# Side-chain swaps in a minibinder against an HTH MerR-type domain

The site on this HTH MerR-type domain-containing protein poses a problem of mixed chemistry. A binder must cover a largely helical surface where small residues lie among bulky hydrophobic ones, while accommodating polar and charged groups around the edge. All structures and effects described here come from modelling, and none has been checked by experiment.

Target sequence: MNIGELERRSGLGRHALRYYEKLGLIVAHRQANNYRSYSDQTVSDLAFIQSAQGAGFSLAEIGDILAARRGNSINCAQGAALVAGKMAEIQAKISTLQAAYAFLDAERAKLEASAIAQGLPLIASYTR

Starting 67-residue minibinder: SHLSMDEQVERAARNARRIAREIVRRRREAEGDDESDAEAAARVRFITYLYLFRFFLRKFFLGDDDD

Modelled complex:
């Protein structure tokens, strides 16, 4: 299929598709007339790339997975380790955000105590 | 399954979106009207990607017969 047809089937714009090609995540085939063509496998690979990004994987990590898949060098133990590694990264971010929330909660309590001491009314959340 | 990989991916994507819409619908009913339609659509897209990623994990690491 041509790039216009690939855009329609993948839901991605030409800039994103050419960027993925530049990174080697997808492969175009050159026709005799020098047109780029893409296989139906390219649509499936793009669906994988989009889903993996949604799950928190970087394009570099996704490229490594695709290279290993194309080389028939992956197994379920590697899959489990890959997911466990991403879970650990996510847990570290959760812990950092929890610490930030606790810090801000303590500072909010101090500011509210000061407002009460000054006879100022407390205000509901500005953020919602 | 005897479906082509493209047909399997399309089926998985449709199923992922259906599941994601149901999860978000049920959560919105439980939480009331706090959430905008745009926020709900973003959650549907996020959950859709997780369920589609699950399909690929199973296909790549557990083999073709794991649907």
């Amino acid at each position: 299929m041509n790039i216009g047809e690939l855009e329609r089937r993948s839901g991605l714009g030409r800039h994103a598709l050419r960027y993925y090609e530049k990174l080697g995540l997808i492969v175009a085939h050159r026709q005799a007339n020098n047109y780029r063509s893409y296989s139906d496998q390219t649509v499936s690979d793009l669906a994988f790339i989009q889903s993996a990004q949604g799950a928190g994987f970087s394009l570099a990590e996704i490229g490594d997975i695709l290279a290993a898949r194309r080389g028939n060098s992956i197994n379920c133990a590697q899959g489990a380790a890959l997911v466990a590694g991403k879970m650990a990264e996510i847990q570290a971010k959760i812990s950092t955000l929890q610490a930030a929330y606790a810090f801000l909660d303590a500072e909010r309590a101090k500011l509210e105590a000061s407002a009460i001491a000054q006879g100022l009314p407390l205000i509901a959340s500005y953020t919602r | 399954s005897h479906l082509s990989m493209d047909e399997q991916v399309e089926r998985a994507a449709r199923n992922a979106r259906r599941i994601a819409r149901e999860i978000v619908r049920r959560r919105r009913e439980a939480e009331g009207d706090d959430e905008s339609d745009a926020e709900a659509a973003a959650r549907v897209r996020f959950i859709t990607y997780l369920y589609l990623f699950r399909f690929f994990l199973r296909k790549f690491f557990l083999g073709d017969d794991d649907d």

The binder's second helix lays a row of aromatic and leucine side chains against the target, and its first helix reaches target D40 and S44. Each trial is compared with the template, meaning the best design so far. Target residues are labelled as such, and all others belong to the binder.

## Trial 1: Y49->R/L57->K/F61->A/L62->F

Y49 lies against target Q50, S51 and G54, L57 against target V83, and F61 against target I74 and G79, while L62 grazes target C76. Predicted affinity decreases sharply, and no reliable complex emerges. Adding charges and removing a ring probably spoil the hydrophobic face, although the individual effects cannot be separated.

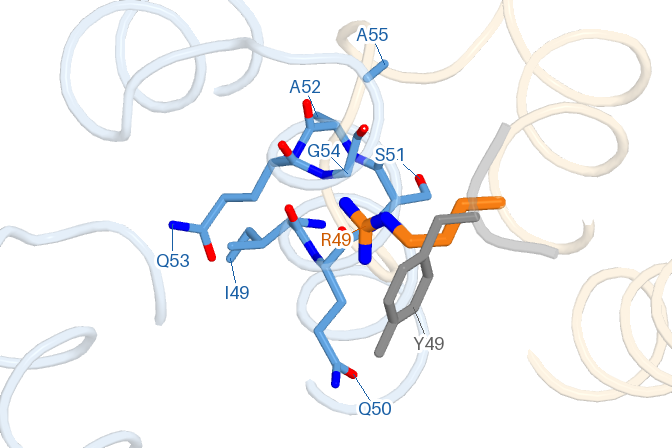
Y49->R overlaid on the template pose near target Q50, S51 and G54, with the old side chain gray, the new one orange and target residues blue. Here and below, any dashes link polar atoms that lie close in one sampled model; only those that persist from model to model count as bonds in the text.

## Trial 2: F46->L

F46, on the second helix, only brushes target G54. Computed binding is essentially unchanged, and the swap is not kept. Leucine makes the same marginal contact, suggesting that the ring adds little here. Elsewhere, F61 picks up target N75.

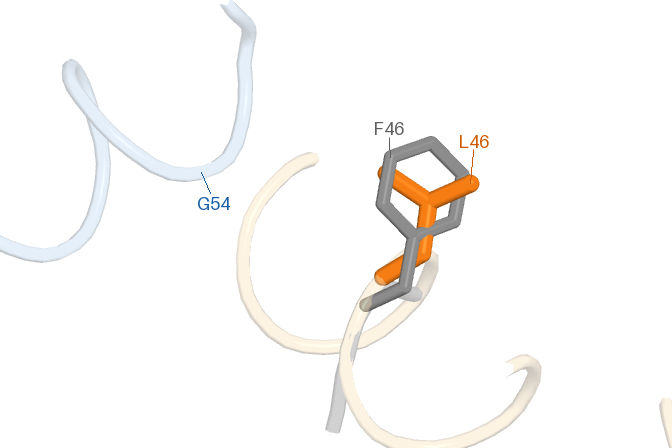
F46->L beside target G54.

## Trial 3: F61->K

Near the end of the second helix, F61 rests on target I74 and G79. The variant is far less likely to bind, by the model, which cannot place it with confidence. Lysine probably fails to replace a flat nonpolar ring on this patch, and burying its charge would be costly.

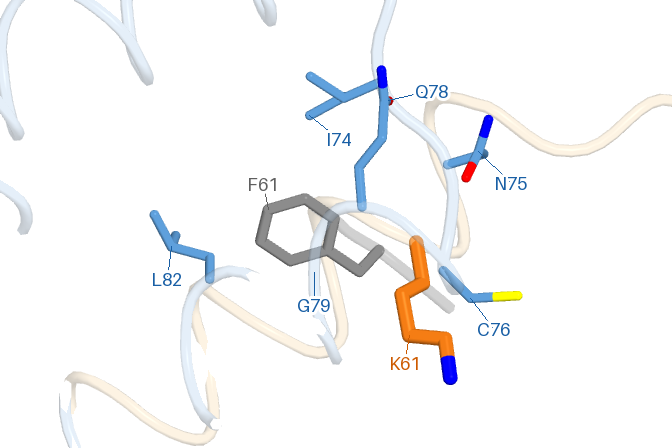
F61->K overlaid on the template pose near target I74, N75 and G79.

## Trial 4: L50->Y

L50 sits against the methyl group of target A55. The swap is predicted to impair binding. Tyrosine reaches the same alanine and finds no further partner, so its larger ring may be an awkward fit with nothing gained in return.

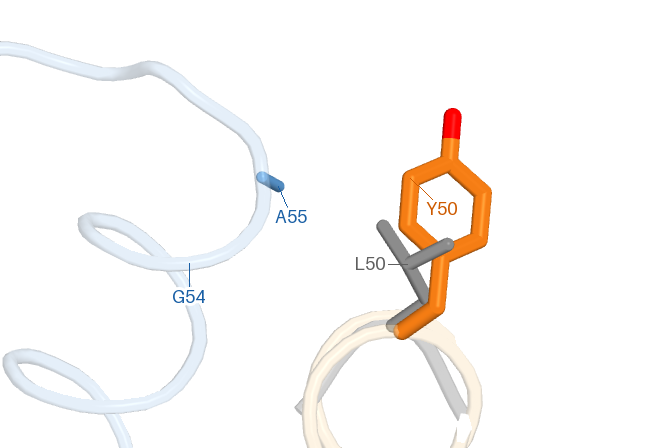
L50->Y beside target G54 and A55.

## Trial 5: Y49->L

Y49 covers target Q50, S51 and G54 along one helix. Predicted affinity increases, and this variant becomes the template. Leucine retains target S51 and G54 but loses Q50. A compact aliphatic group may settle more easily against these small residues, though the contacts alone do not explain the gain.

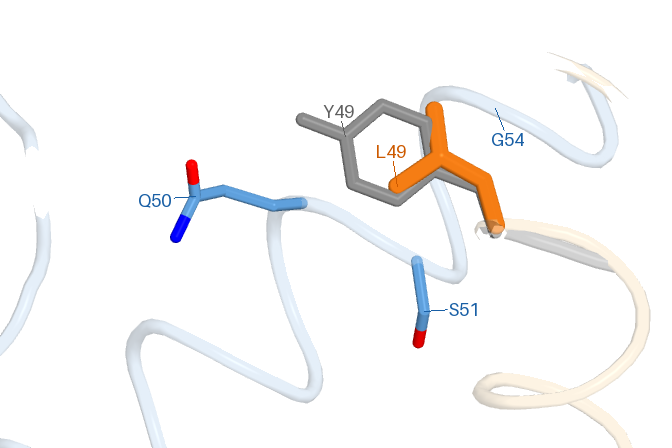
Y49->L with target Q50, S51 and G54.

## Trial 6: L50->F

L50, the leucine contacting target A55, is now exchanged for a ring without a hydroxyl. Computed binding goes down. Phenylalanine still meets only target A55. Since both aromatic replacements lose ground, ring size or shape is a likelier cause than tyrosine's polarity.

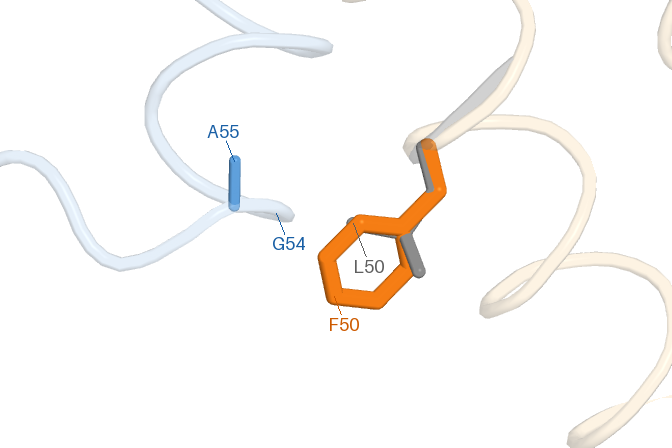
L50->F next to target G54 and A55.

## Trial 7: L52->Y/F53->H/F56->R/L62->I

L52 touches target S51, and F53 nestles among target F48, S51, A52, A55 and F57. F56 covers target A47 and F48, while L62 skims target C76. These swaps are predicted to impair binding severely, leaving no dependable pose. Polar and charged groups at the nonpolar centre are plausible causes, but none is tested alone.

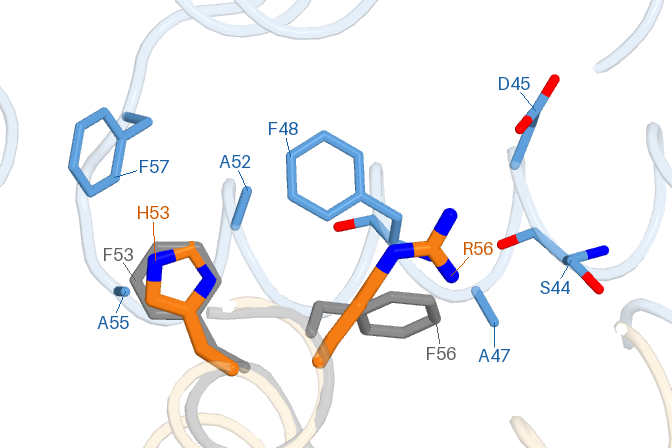
F53->H and F56->R overlaid on the template pose near target A47, F48, A52 and F57.

## Trial 8: D34->Q/F53->Y/F56->V/F60->M

The loop residue D34 forms a salt bridge with target R128. F53, F56 and F60 all meet target F48, and F60 also reaches target R69. Computed binding goes down steeply, with no credible docking. The combination removes a charge pair and alters every ring around target F48, so several losses may add up.

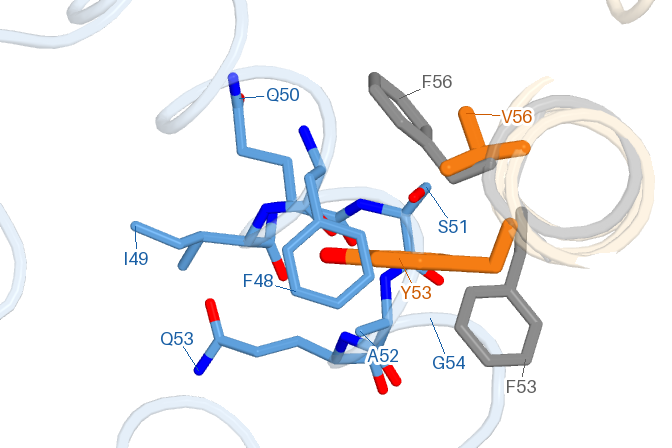
F53->Y and F56->V overlaid on the template pose near target F48, S51 and A52.

## Trial 9: E10->S/L52->I/L57->A/F61->K

E10 pairs with target R9, L52 contacts target S51, and L57 contacts target V83. F61 here spans target I74, N75, G79 and L82. Predicted affinity decreases greatly, and the binder's position is unresolved. F61->K has a similar effect alone in trial 3 and may suffice, so little can be said about the other swaps.

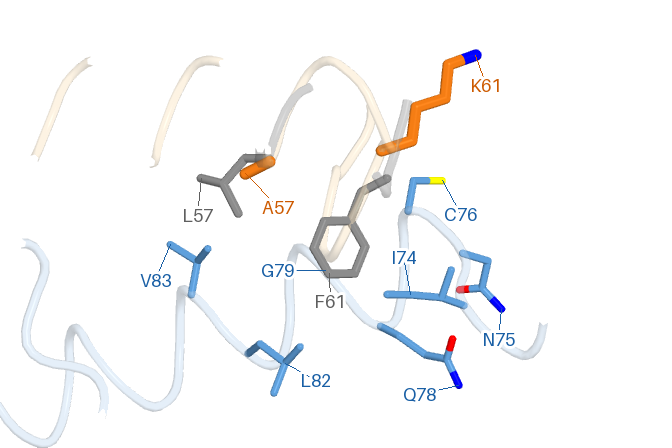
F61->K and L57->A overlaid on the template pose near target I74, G79, L82 and V83.

## Trial 10: D6->A/E10->Q/Y51->I/F53->L

D6 and E10 both form salt bridges with target R9, although D6 also lies near the like charge of target D40. Y51 has no lasting target contact, and F53 occupies the central pocket. By the model, this variant is less likely to bind.

Both salt bridges disappear, with A6 and Q10 only skimming the target. L53 keeps target F48, S51 and A52 but misses A55 and F57. Lost charge pairing and a less completely filled pocket could each contribute.

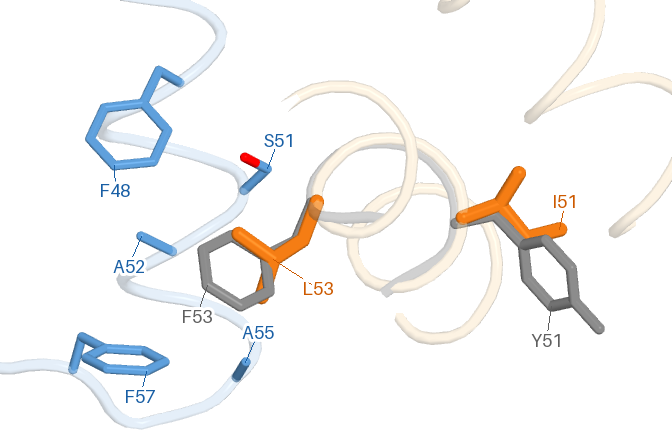
F53->L and Y51->I, shown with target F48, S51, A52, A55 and F57.

## Trial 11: F53->N

The F53 ring joins target F48 and F57 over target S51, A52 and A55. Computed binding goes down drastically, and no trustworthy pose remains. A short, polar amide probably leaves this largely nonpolar pocket underfilled while giving up its own hydration.

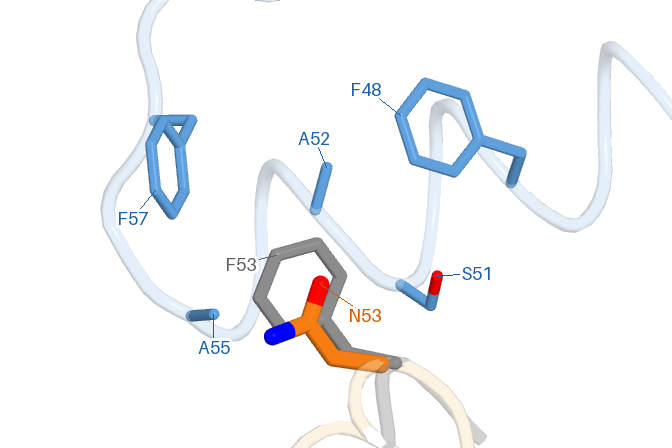
F53->N overlaid on the template pose near target F48, A52, A55 and F57.

## Trial 12: D34->T/F53->H/F56->L/F60->I

D34 pairs with target R128, while F53, F56 and F60 line up around target F48. The variant is much less likely to bind, by the model, and has no well-defined placement. Leucine and isoleucine preserve hydrophobicity, so lost ring shape may matter, but the histidine or the missing acid could also be responsible.

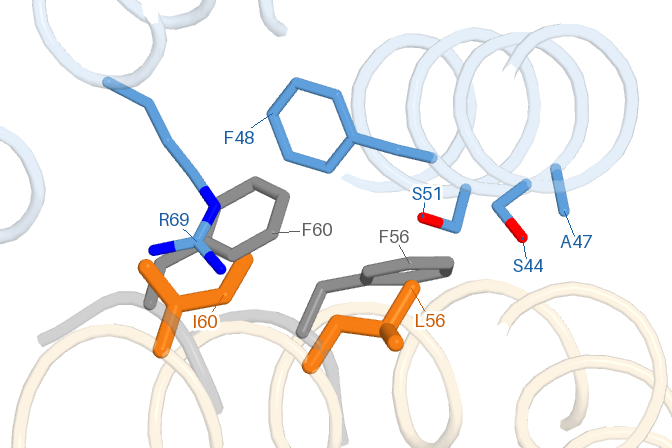
F60->I and F56->L overlaid on the template pose near target A47, F48 and R69.

## Trial 13: F53->I

F53, seated between target F48 and F57, is replaced by a branched aliphatic residue. Predicted affinity decreases sharply, and the pose becomes uncertain. Together with the asparagine result, this suggests that the pocket needs a broad, flat side chain and that hydrophobicity alone is insufficient. Isoleucine's branching near the backbone may also sit poorly in the helix.

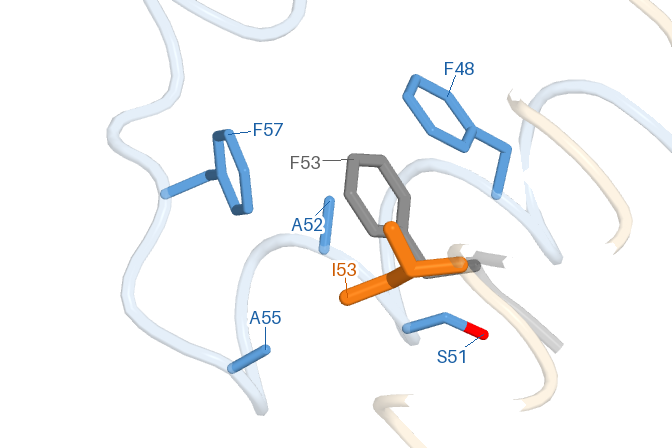
F53->I with target F48, S51, A52, A55 and F57.

## Trial 14: M5->Y

M5, early in the first helix, makes only glancing contact with target S44. The swap is predicted to improve binding and enters the template. Tyrosine lies against target Q41 and S44, where a ring with a polar tip plausibly suits the exposed rim. L49 also gains target Q50, while D6 loses its salt bridge to target R9.

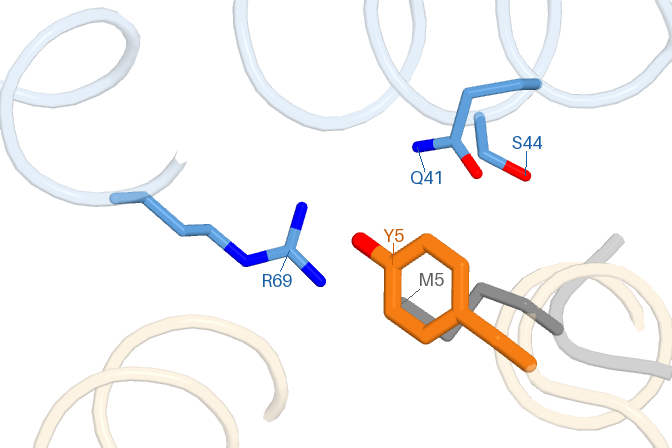
M5->Y with target Q41, S44 and R69.

## Trial 15: L50->V/L52->I/F56->H/F60->G

L50 and L52 touch target A55 and S51, respectively. F56 covers target A47 and F48, and F60 contacts target F48, I65 and R69. Computed binding falls a long way, and the model settles on no pose. Glycine removes a whole side chain and tends to loosen helices, which may compound the polarity added at position 56.

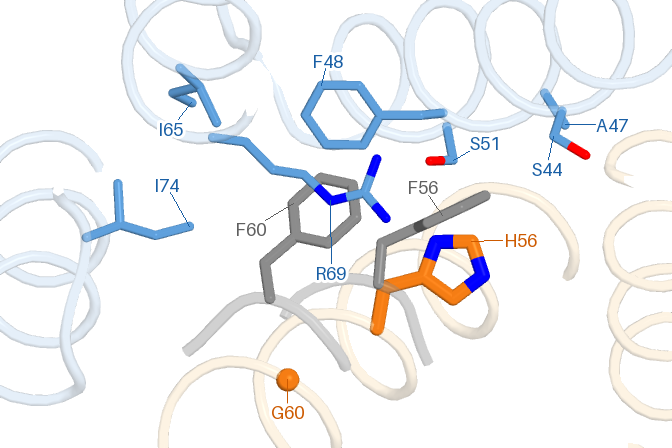
F56->H and F60->G overlaid on the template pose near target A47, F48, I65 and R69.

## Trial 16: D6->N

D6 hydrogen-bonds to target S44 while pressing against the negatively charged target D40. Predicted affinity holds about level, so the template stays. Asparagine preserves both contacts and removes the like-charge pairing, which apparently costs little at this edge.

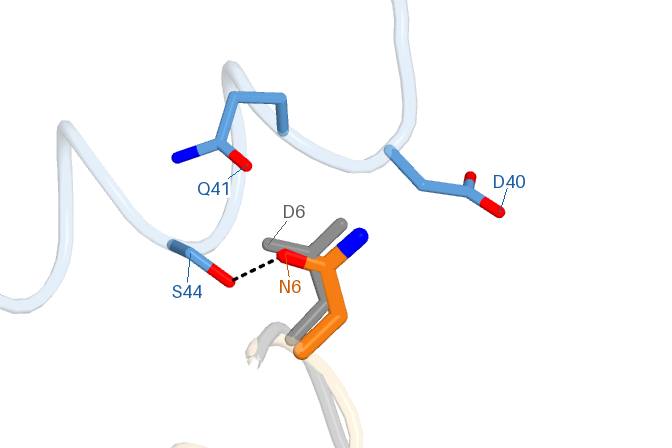
D6->N with target D40, Q41 and S44.

## Trial 17: D6->N/I19->R/V44->A/F60->W

D6 again faces target D40 and S44, while I19 and V44 have no persistent target contact. F60 lies against target F48, I65 and R69. Computed binding goes up, and all four swaps pass into the template.

N6 keeps its hydrogen bond, and R19 and A44 remain off the interface. W60 contacts target F48 and R69 but not I65. Y5 loses its packing on target Q41 and S44, and F61 loses a backbone hydrogen bond to target C76. The broad indole may suit neighbouring phenyl and guanidinium groups, and D6->N alone is neutral. However, F60->W is not isolated, and positions 19 and 44 could act through the binder's fold.

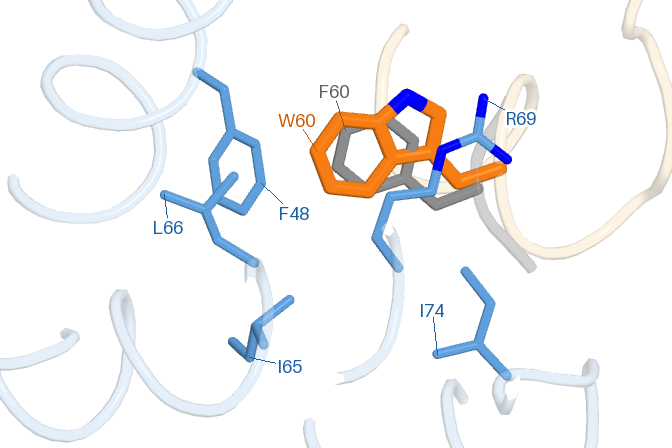
F60->W with target F48, I65 and R69.

## Trial 18: D34->A

In this template, the loop residue D34 has only fleeting contact with target R128. The variant is about as likely to bind, by the model, and is not adopted. A34 reaches target R128 through a backbone hydrogen bond, so the acidic side chain appears dispensable here.

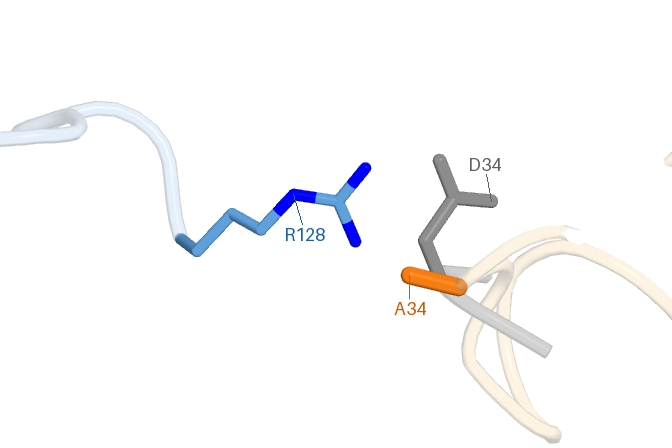
D34->A beside target R128.

## Final design and what the predictions favor

The best design comes from trial 17 and carries M5->Y/D6->N/I19->R/V44->A/Y49->L/F60->W. Its interface is modelled with confidence, and its predicted affinity is far above that of the starting design.

Final sequence: SHLSYNEQVERAARNARRRAREIVRRRREAEGDDESDAEAAARARFITLLYLFRFFLRKWFLGDDDD

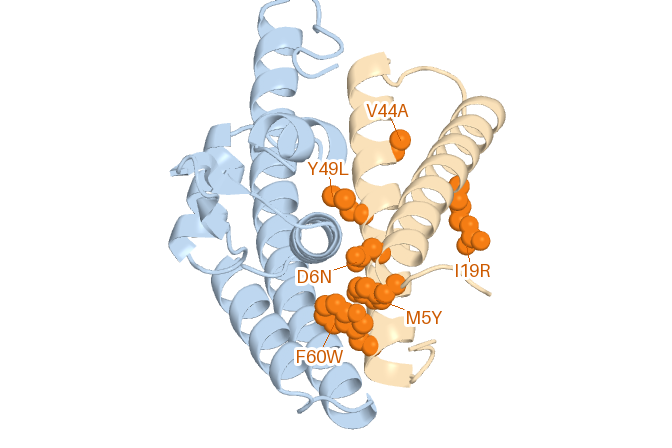
The final complex, with the target pale blue, the binder pale orange and side chains that differ from the start as orange spheres.

The predictions favor a continuous hydrophobic face on the second helix, anchored by F53 between target F48 and F57 and by F61 over target I74 and G79. F56 and W60 extend the aromatic cover around target F48, and L52 and L57 meet target S51 and V83, though these four positions are changed only in combinations. Leucine is preferred to tyrosine at position 49, and to either ring tried at position 50, where the target presents small residues.

The rim suits polar groups: N6 hydrogen-bonds to target S44, R45 does so to target Q50, and E10 pairs with target R9. Tyrosine is favored over methionine at position 5, although its packing does not persist. Positions 34 and 46 tolerate the smaller side chains tried singly. The model argues most strongly against replacing F53 with asparagine or isoleucine, putting lysine at position 61, or stripping several rings from the hydrophobic face at once.